# Minibinder substitutions against the phosphatase SixA

The target is the putative phosphohistidine phosphatase SixA from Cardiobacterium.

Target sequence: MQLILWRHASASHYTGYDRALDPVGHKQAEQGGQWLAAHYPATPVYTSSALRAQETAAHYPQPAQAFSALNPGKSANAILDFLLESGEERLIAVGHLPWIGQLAAHLRGEHGYFPFNHGMILVFDGDTSGWQMRASFQPQPVSG

Starting binder sequence: SKADKKKLKQYLEDIEELEGDIEYDKFVLKDPKYYKNPAVKARTEKEYKKAKKQLKKVKKELKELKKRMKKKKKKQ

In silico complex, binder last:
Amino acid sequence: MQLILWRHASASHYTGYDRALDPVGHKQAEQGGQWLAAHYPATPVYTSSALRAQETAAHYPQPAQAFSALNPGKSANAILDFLLESGEERLIAVGHLPWIGQLAAHLRGEHGYFPFNHGMILVFDGDTSGWQMRASFQPQPVSG
Amino acid sequence: SKADKKKLKQYLEDIEELEGDIEYDKFVLKDPKYYKNPAVKARTEKEYKKAKKQLKKVKKELKELKKRMKKKKKKQ
């Protein structure tokens, strides 16, 4: 399985009662979405139910499915199990700290946390017997 | 109301994430594995400042929501 972890981009604006991407976040997500489209086309996307995760995914040209199972406060192990149950050969998951940083560290064979920045993408190949990080993308600094 | 309860839950989840972001940034800045990398250190310091500012804003908005919900309950 190829698992692509995408931390939601910068979010500081509210639309009603949920936090939305700010202009910097939209530029971060645009860069990430373009990078994903160029390197990992036609890939299914899961997001949390948070607006900021859904807006991040919207910069990638595939429909996304939102799941509360990916919301903040979930365990990294529960997240991994949920993602593996998708049955997909390749899956993009848009999520949140702390779980996305804990999961990234686990997949790298490390303890603690991976410093997962807003809009950052990590690509892993593997299964429960072992994982290998294949690629990463960090959005370029934007004025904001 | 159901809408207010959903908003309250969303703010609490957002605060939990932001507090996690701040703690994670502190961890990165103290861990020799990471802070010795100037690019990681610089990005992490910038993220830490932004997360603290955002947390303050979200806590203010939560306080305003709780205040509105309390007034609405008194009218019933």
């Amino acid at each position: 399985m190829q698992l692509i972890l995408w931390r939601h981009a910068s979010a500081s604006h509210y639309t009603g009662y949920d936090r939305a991407l700010d202009p910097v976040g939209h530029k971060q997500a645009e860069q990430g979405g373009q990078w994903l489209a160029a390197h990992y086309p036609a890939t299914p996307v899961y997001t949390s139910s948070a607006l900021r995760a859904q807006e991040t995914a919207a910069h990638y040209p595939q429909p996304a499915q939102a799941f509360s199972a990916l919301n903040p406060g979930k365990s990294a192990n529960a997240i991994l199990d949920f993602l593996l149950e998708s049955g997909e050969e390749r899956l993009i998951a848009v999520g949140h700290l702390p779980w996305i940083g804990q999961l990234a560290a686990h997949l790298r064979g490390e303890h603690g946390y991976f410093p997962f920045n807003h809009g950052m993408i990590l690509v892993f190949d593997g299964d429960t017997s072992g994982w290998q990080m294949r690629a990463s993308f960090q959005p370029q600094p934007v004025s904001g | 109301s159901k809408a207010d309860k959903k908003k309250l839950k969303q703010y609490l989840e957002d605060i939990e994430e932001l507090e996690g972001d701040i703690e994670y940034d502190k961890f990165v800045l103290k861990d020799p594995k990471y802070y010795k990398n100037p690019a990681v250190k610089a990005r992490t310091e910038k993220e830490y400042k932004k997360a603290k500012k955002q947390l303050k804003k979200v806590k203010k908005e939560l306080k305003e929501l709780k205040k509105r919900m309390k007034k609405k309950k008194k009218k019933q």

Every structure and outcome here is a computed prediction, and none comes from a measurement.

## E16T

E16, in the binder's first helix, rests against target G73. What verdict describes the predicted effect of E16T on binding?

Improvement. Threonine keeps the G73 contact and adds target P98. A short side chain with a methyl group probably suits this uncharged patch better than a long acidic one. This variant becomes the working design.

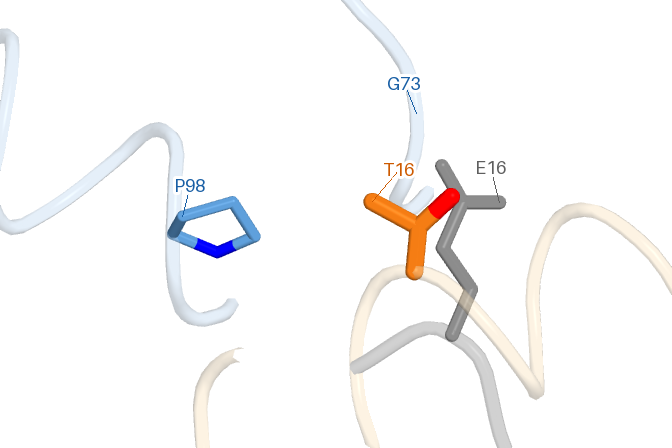
E16T beside target G73 and P98, with the old side chain gray, the new one orange and target residues blue. The close-ups each come from a single predicted structure, whose polar contacts are dashed; a bond that most other predictions lack is treated as absent in the text.

## Y24F

Y24, further along the first helix, touches target L97, P115, F116 and N117 and hydrogen-bonds to N117. What does Y24F do to complex formation?

It is predicted to make little difference. Phenylalanine loses the hydrogen bond but keeps those neighbours and gains target Y113, suggesting that the hydroxyl is dispensable. The working design keeps Y24.

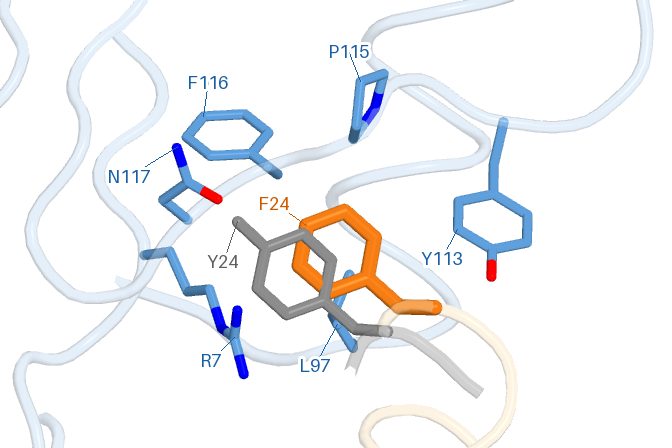
Y24F among target R7, L97, Y113, P115, F116 and N117.

## E17P

The binder's E17, also in the first helix, forms salt bridges with target R19 and R52, hydrogen-bonds to H8 and H96, and lies against P72. Can the E17P variant out-bind the working design?

No, it is predicted to fall far short, and no reliable binding arrangement emerges. Proline cannot make these polar interactions and probably disrupts the helix too. E17 stays.

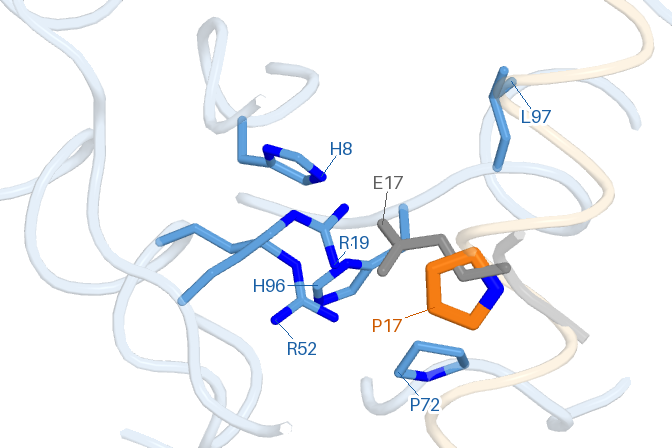
E17P, laid onto the earlier design's pose, with target H8, R19, R52 and H96.

## F27G

F27, late in the binder's first helix, leans on target P115. What is the predicted binding consequence of F27G?

Negligible. Glycine only grazes target Y113, and the binder shifts, with its Y24 leaving target P115 for P98 and G101. The ring appears to be expendable, perhaps because other contacts compensate. The substitution is not kept.

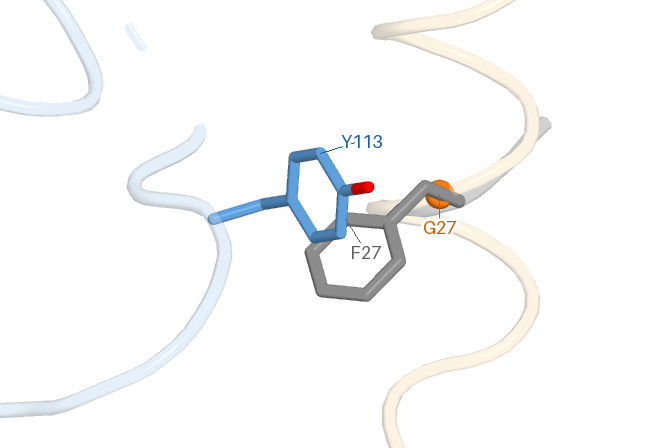
F27G near target Y113, with the old binder laid onto the new pose.

## F27S

F27S replaces the same ring, which meets target P115, with a small polar side chain. How does complex formation respond?

It is predicted to be essentially unaffected. Serine touches target Y113, and the binder again resettles, gaining and losing contacts elsewhere. Both variants suggest that this position needs little bulk, but neither offers a gain, so F27 remains.

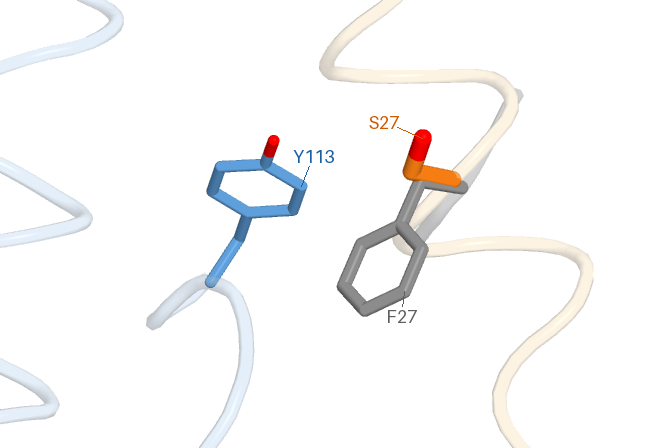
F27S near target Y113, with the old binder laid onto the new pose.

## E17W

E17W puts a large aromatic ring where the binder's glutamate engages target H8, R19, R52 and H96. Can this variant bind better than the working design?

No, it is predicted to do far worse, and its position on the target is uncertain. Tryptophan offers the arginines no negative charge and may also crowd the site. It is not adopted.

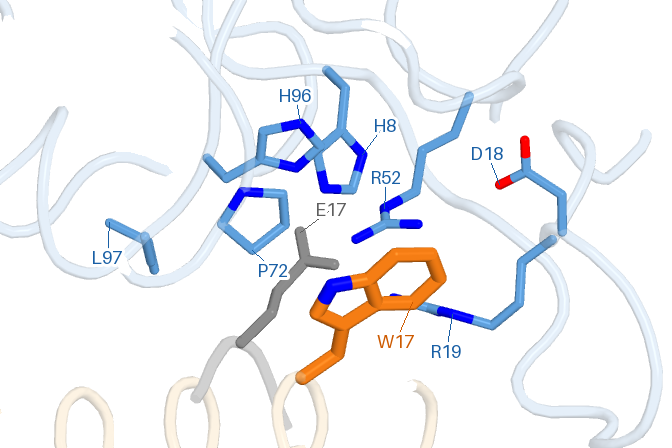
E17W among target H8, D18, R19, R52 and H96.

## G20M

The binder's G20, in the first helix, only just reaches target L97. Which word sums up the predicted effect of G20M on binding?

Decline, and a large one. The variant has no dependable placement on the target. Methionine might seem a good partner for leucine, but the helix probably passes too close to leave room for it. G20 stays.

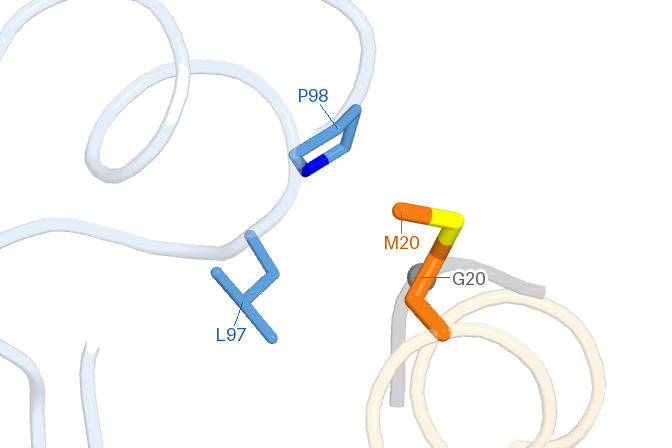
G20M beside target L97 and P98.

## E17S

E17S puts a small hydroxyl side chain in place of the binder glutamate held by target H8, R19, R52 and H96. What is the outcome for complex formation?

It is predicted to be disfavoured, with no trustworthy pose. The loss is smaller than with proline or tryptophan, but serine presumably lacks the reach and charge this site needs. E17 is retained.

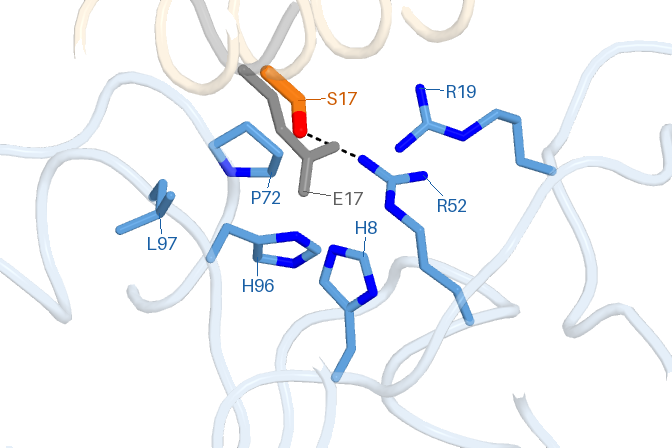
E17S with target H8, R19, R52 and H96.

## A51W

A51, in the binder's third helix, lightly brushes target Y14. Can the A51W variant out-bind the working design?

No, the prediction is a tie. Even tryptophan only skims the target, now at H13, although the binder shifts and exchanges contacts elsewhere. The position seems too peripheral for bulk to pay off, and A51 stays.

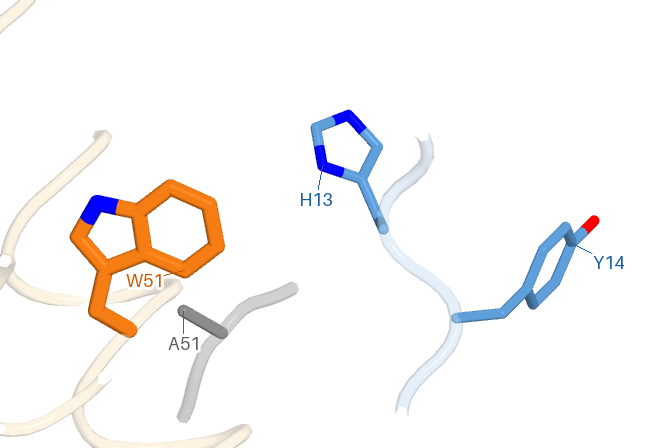
A51W near target H13 and Y14.

## E13A

The binder's E13, in the first helix, hydrogen-bonds to target N71 and lies against N71 and P72. How is E13A predicted to affect binding?

Decline. The variant cannot be placed on the target with confidence. Alanine suits a helix, so the likelier cause is the loss of glutamate's polar grip on this target loop. E13 is kept.

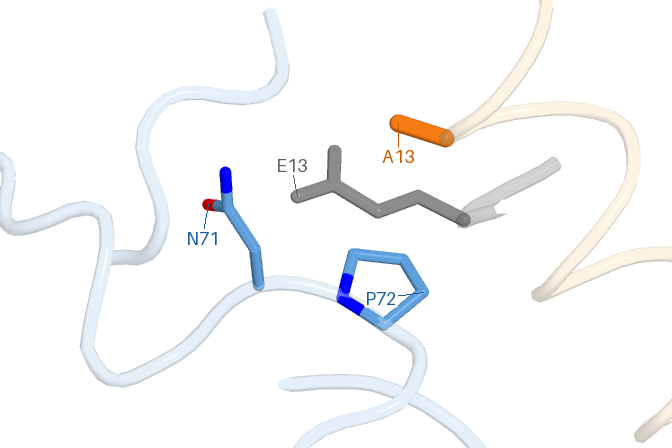
E13A beside target N71 and P72.

## E17L

E17L substitutes a hydrophobic side chain for the binder glutamate that meets target H8, R19, R52 and H96. What happens to complex formation?

It is predicted to be strongly disfavoured, and no convincing pose results. Leucine is close to glutamate in size and favours helices, which points to the missing carboxylate as the problem. It is not carried forward.

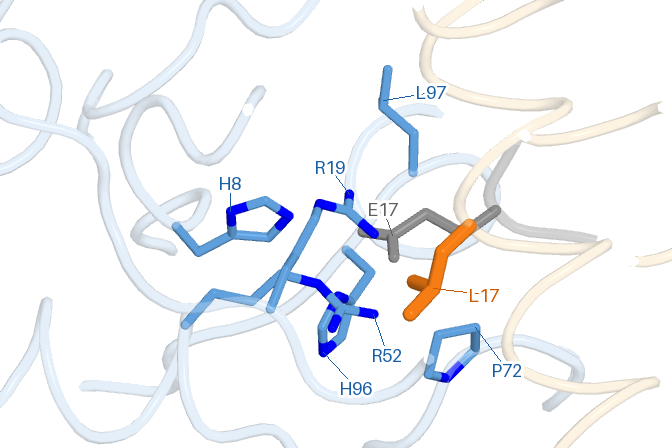
E17L, laid onto the earlier design's pose, with target H8, R19, R52 and H96.

## Q10N

The binder's Q10, early in the first helix, rests against target Y17. Can the Q10N variant bind better than the working design?

Yes, it is predicted to. Asparagine keeps that contact and adds a hydrogen bond to the backbone of target Y17, probably because the shorter side chain places its amide better. The binder also shifts, so its Y11 meets target Y17 and its K50 forms a salt bridge with target D22, which may contribute. The working design now carries E16T and Q10N.

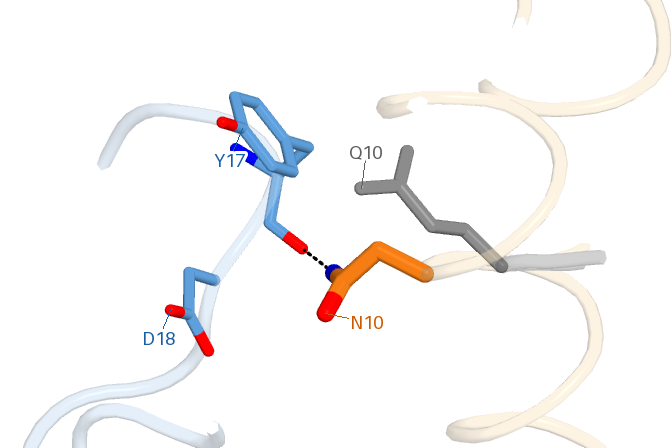
Q10N beside target Y17 and D18.

## E17D

E17D shortens the binder's acidic side chain that pairs with target R19 and R52 and hydrogen-bonds to H8 and H96. What word describes the predicted binding consequence?

Decline. Aspartate keeps those salt bridges and hydrogen bonds, so the contacts alone do not explain the loss. Its shorter reach or weaker preference for helices may be responsible. The working design keeps glutamate.

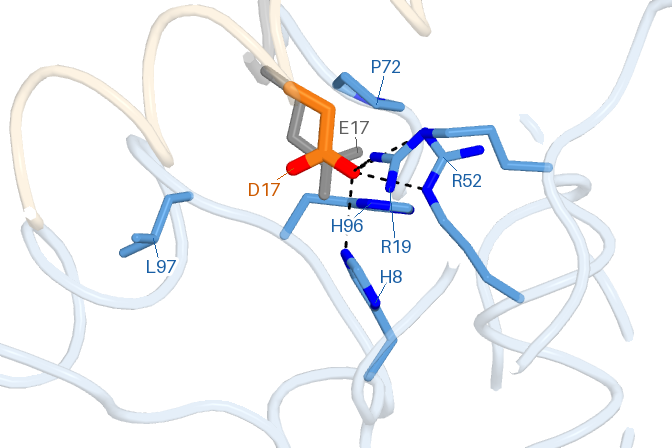
E17D among target H8, R19, R52 and H96.

## E13F

E13F brings an aromatic ring to where the binder's glutamate hydrogen-bonds to target N71 and touches P72. How does complex formation fare?

It is predicted to be disfavoured. Phenylalanine keeps P72 but loses N71, and the binder shifts, breaking the salt bridge between its D14 and target R52. As with alanine, nonpolar contact seems unable to replace the carboxylate. E13 stays.

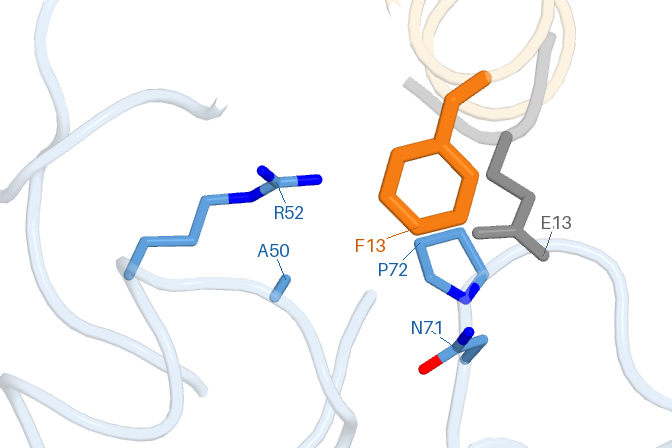
E13F with target A50, R52, N71 and P72.

## Y11M

The binder's Y11, in the first helix, lies against target Y17. Can the Y11M variant out-bind the working design?

No, it is predicted to fall short. Methionine touches target G16 instead. The binder's K7 also loses target Y17 and its K50 loses the salt bridge to target D22, despite other gains along the third helix. A broad, rigid ring may support this target loop better than a flexible chain, and Y11 is kept.

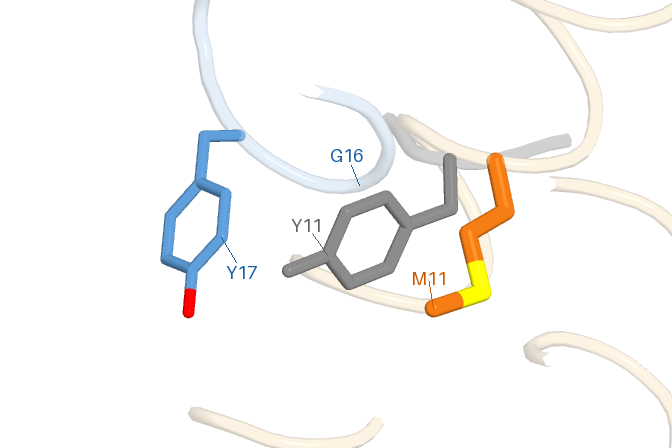
Y11M beside target G16 and Y17.

## E13K

E13K reverses the charge of the binder residue that meets target N71 and P72. What is the predicted consequence for binding?

Decline, this time a steep one, with no reliable pose. Lysine does more harm than alanine or phenylalanine, plausibly because it both removes a hydrogen-bond acceptor and brings positive charge near the target's arginines. E13 remains.

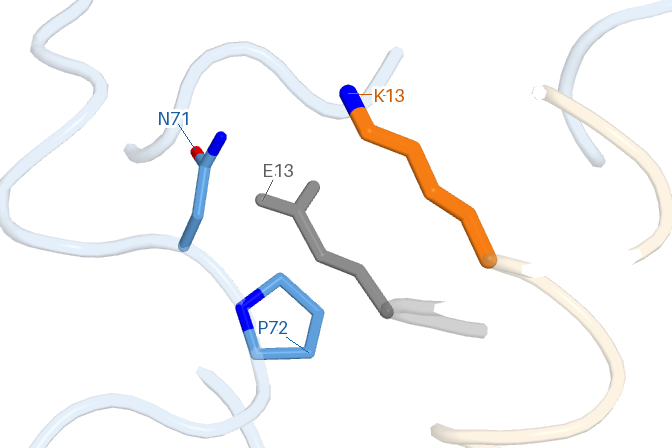
E13K beside target N71 and P72.

## Y24K

In the working design, binder Y24 touches target L97 and P115 and hydrogen-bonds to N117. What does Y24K do to complex formation?

It is predicted to be strongly favoured. Lysine keeps those contacts, including the hydrogen bond, and adds target Y113. The binder shifts too, and its N10 now hydrogen-bonds to the backbone of target G16.

The contacts do not fully explain so large a gain, especially since lysine sits near the like charge of target R7 and binder D14 loses its salt bridge to target R52. Phenylalanine also reached Y113 without benefit, so a slimmer, flexible side chain may simply let the helix seat better. Y24K joins the working design.

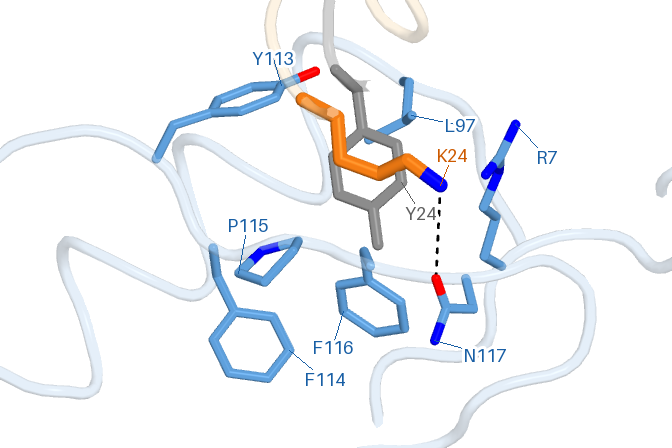
Y24K among target R7, L97, Y113, P115 and N117.

## E23M

The binder's E23, in the first helix, rests against target Y113. Can the E23M variant bind better than the working design?

No, the two are predicted to be about level. Methionine makes the same contact, which suggests that it depends little on charge. E23 stays.

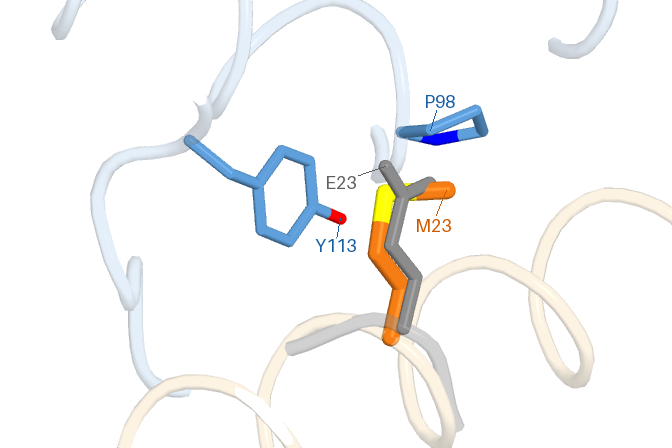
E23M near target P98 and Y113.

## The final design

The best design overall carries Q10N, E16T and Y24K. It is predicted to bind far better than the starting design, and its interface is modelled with confidence.

Final binder sequence: SKADKKKLKNYLEDITELEGDIEKDKFVLKDPKYYKNPAVKARTEKEYKKAKKQLKKVKKELKELKKRMKKKKKKQ

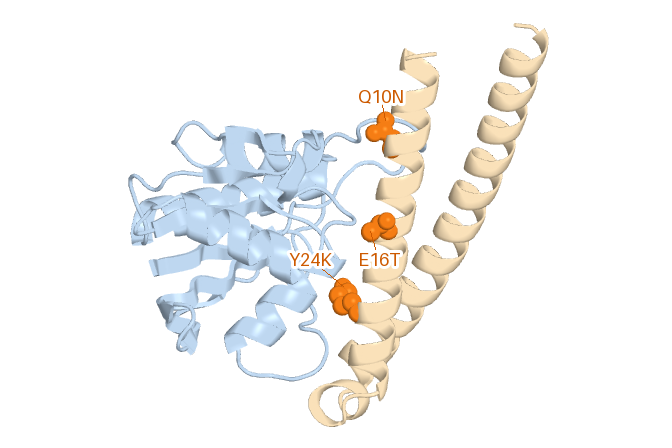
The whole final complex, with the target pale blue, the binder pale orange and the side chains that differ from the start as orange spheres.

## What does this target want from a binder?

The predictions favour an interface carried by the binder's first helix, with acidic side chains facing the target's arginines and histidines. Position 17 needs glutamate to engage target H8, R19, R52 and H96, and even aspartate does less well. Position 13 also favours glutamate, which hydrogen-bonds to target N71. Binder D14 and D21 form salt bridges with target R19 and R7 respectively, though no variant tests them.

Around this core, the predictions favour compact polar residues: asparagine at 10 for the backbone of target G16 and Y17, and threonine at 16 against target P72 and P98. Tyrosine is preferred to methionine at 11, and glycine to methionine at 20. At 24, lysine is favoured over an aromatic ring, lying along target L97, Y113 and P115 and hydrogen-bonding to N117. Positions 23, 27 and 51 tolerate the substitutions tried but gain nothing from them.

The changes predicted to cost most, and so the ones to avoid, are proline or hydrophobic side chains at 17, positive charge at 13 and bulk at 20.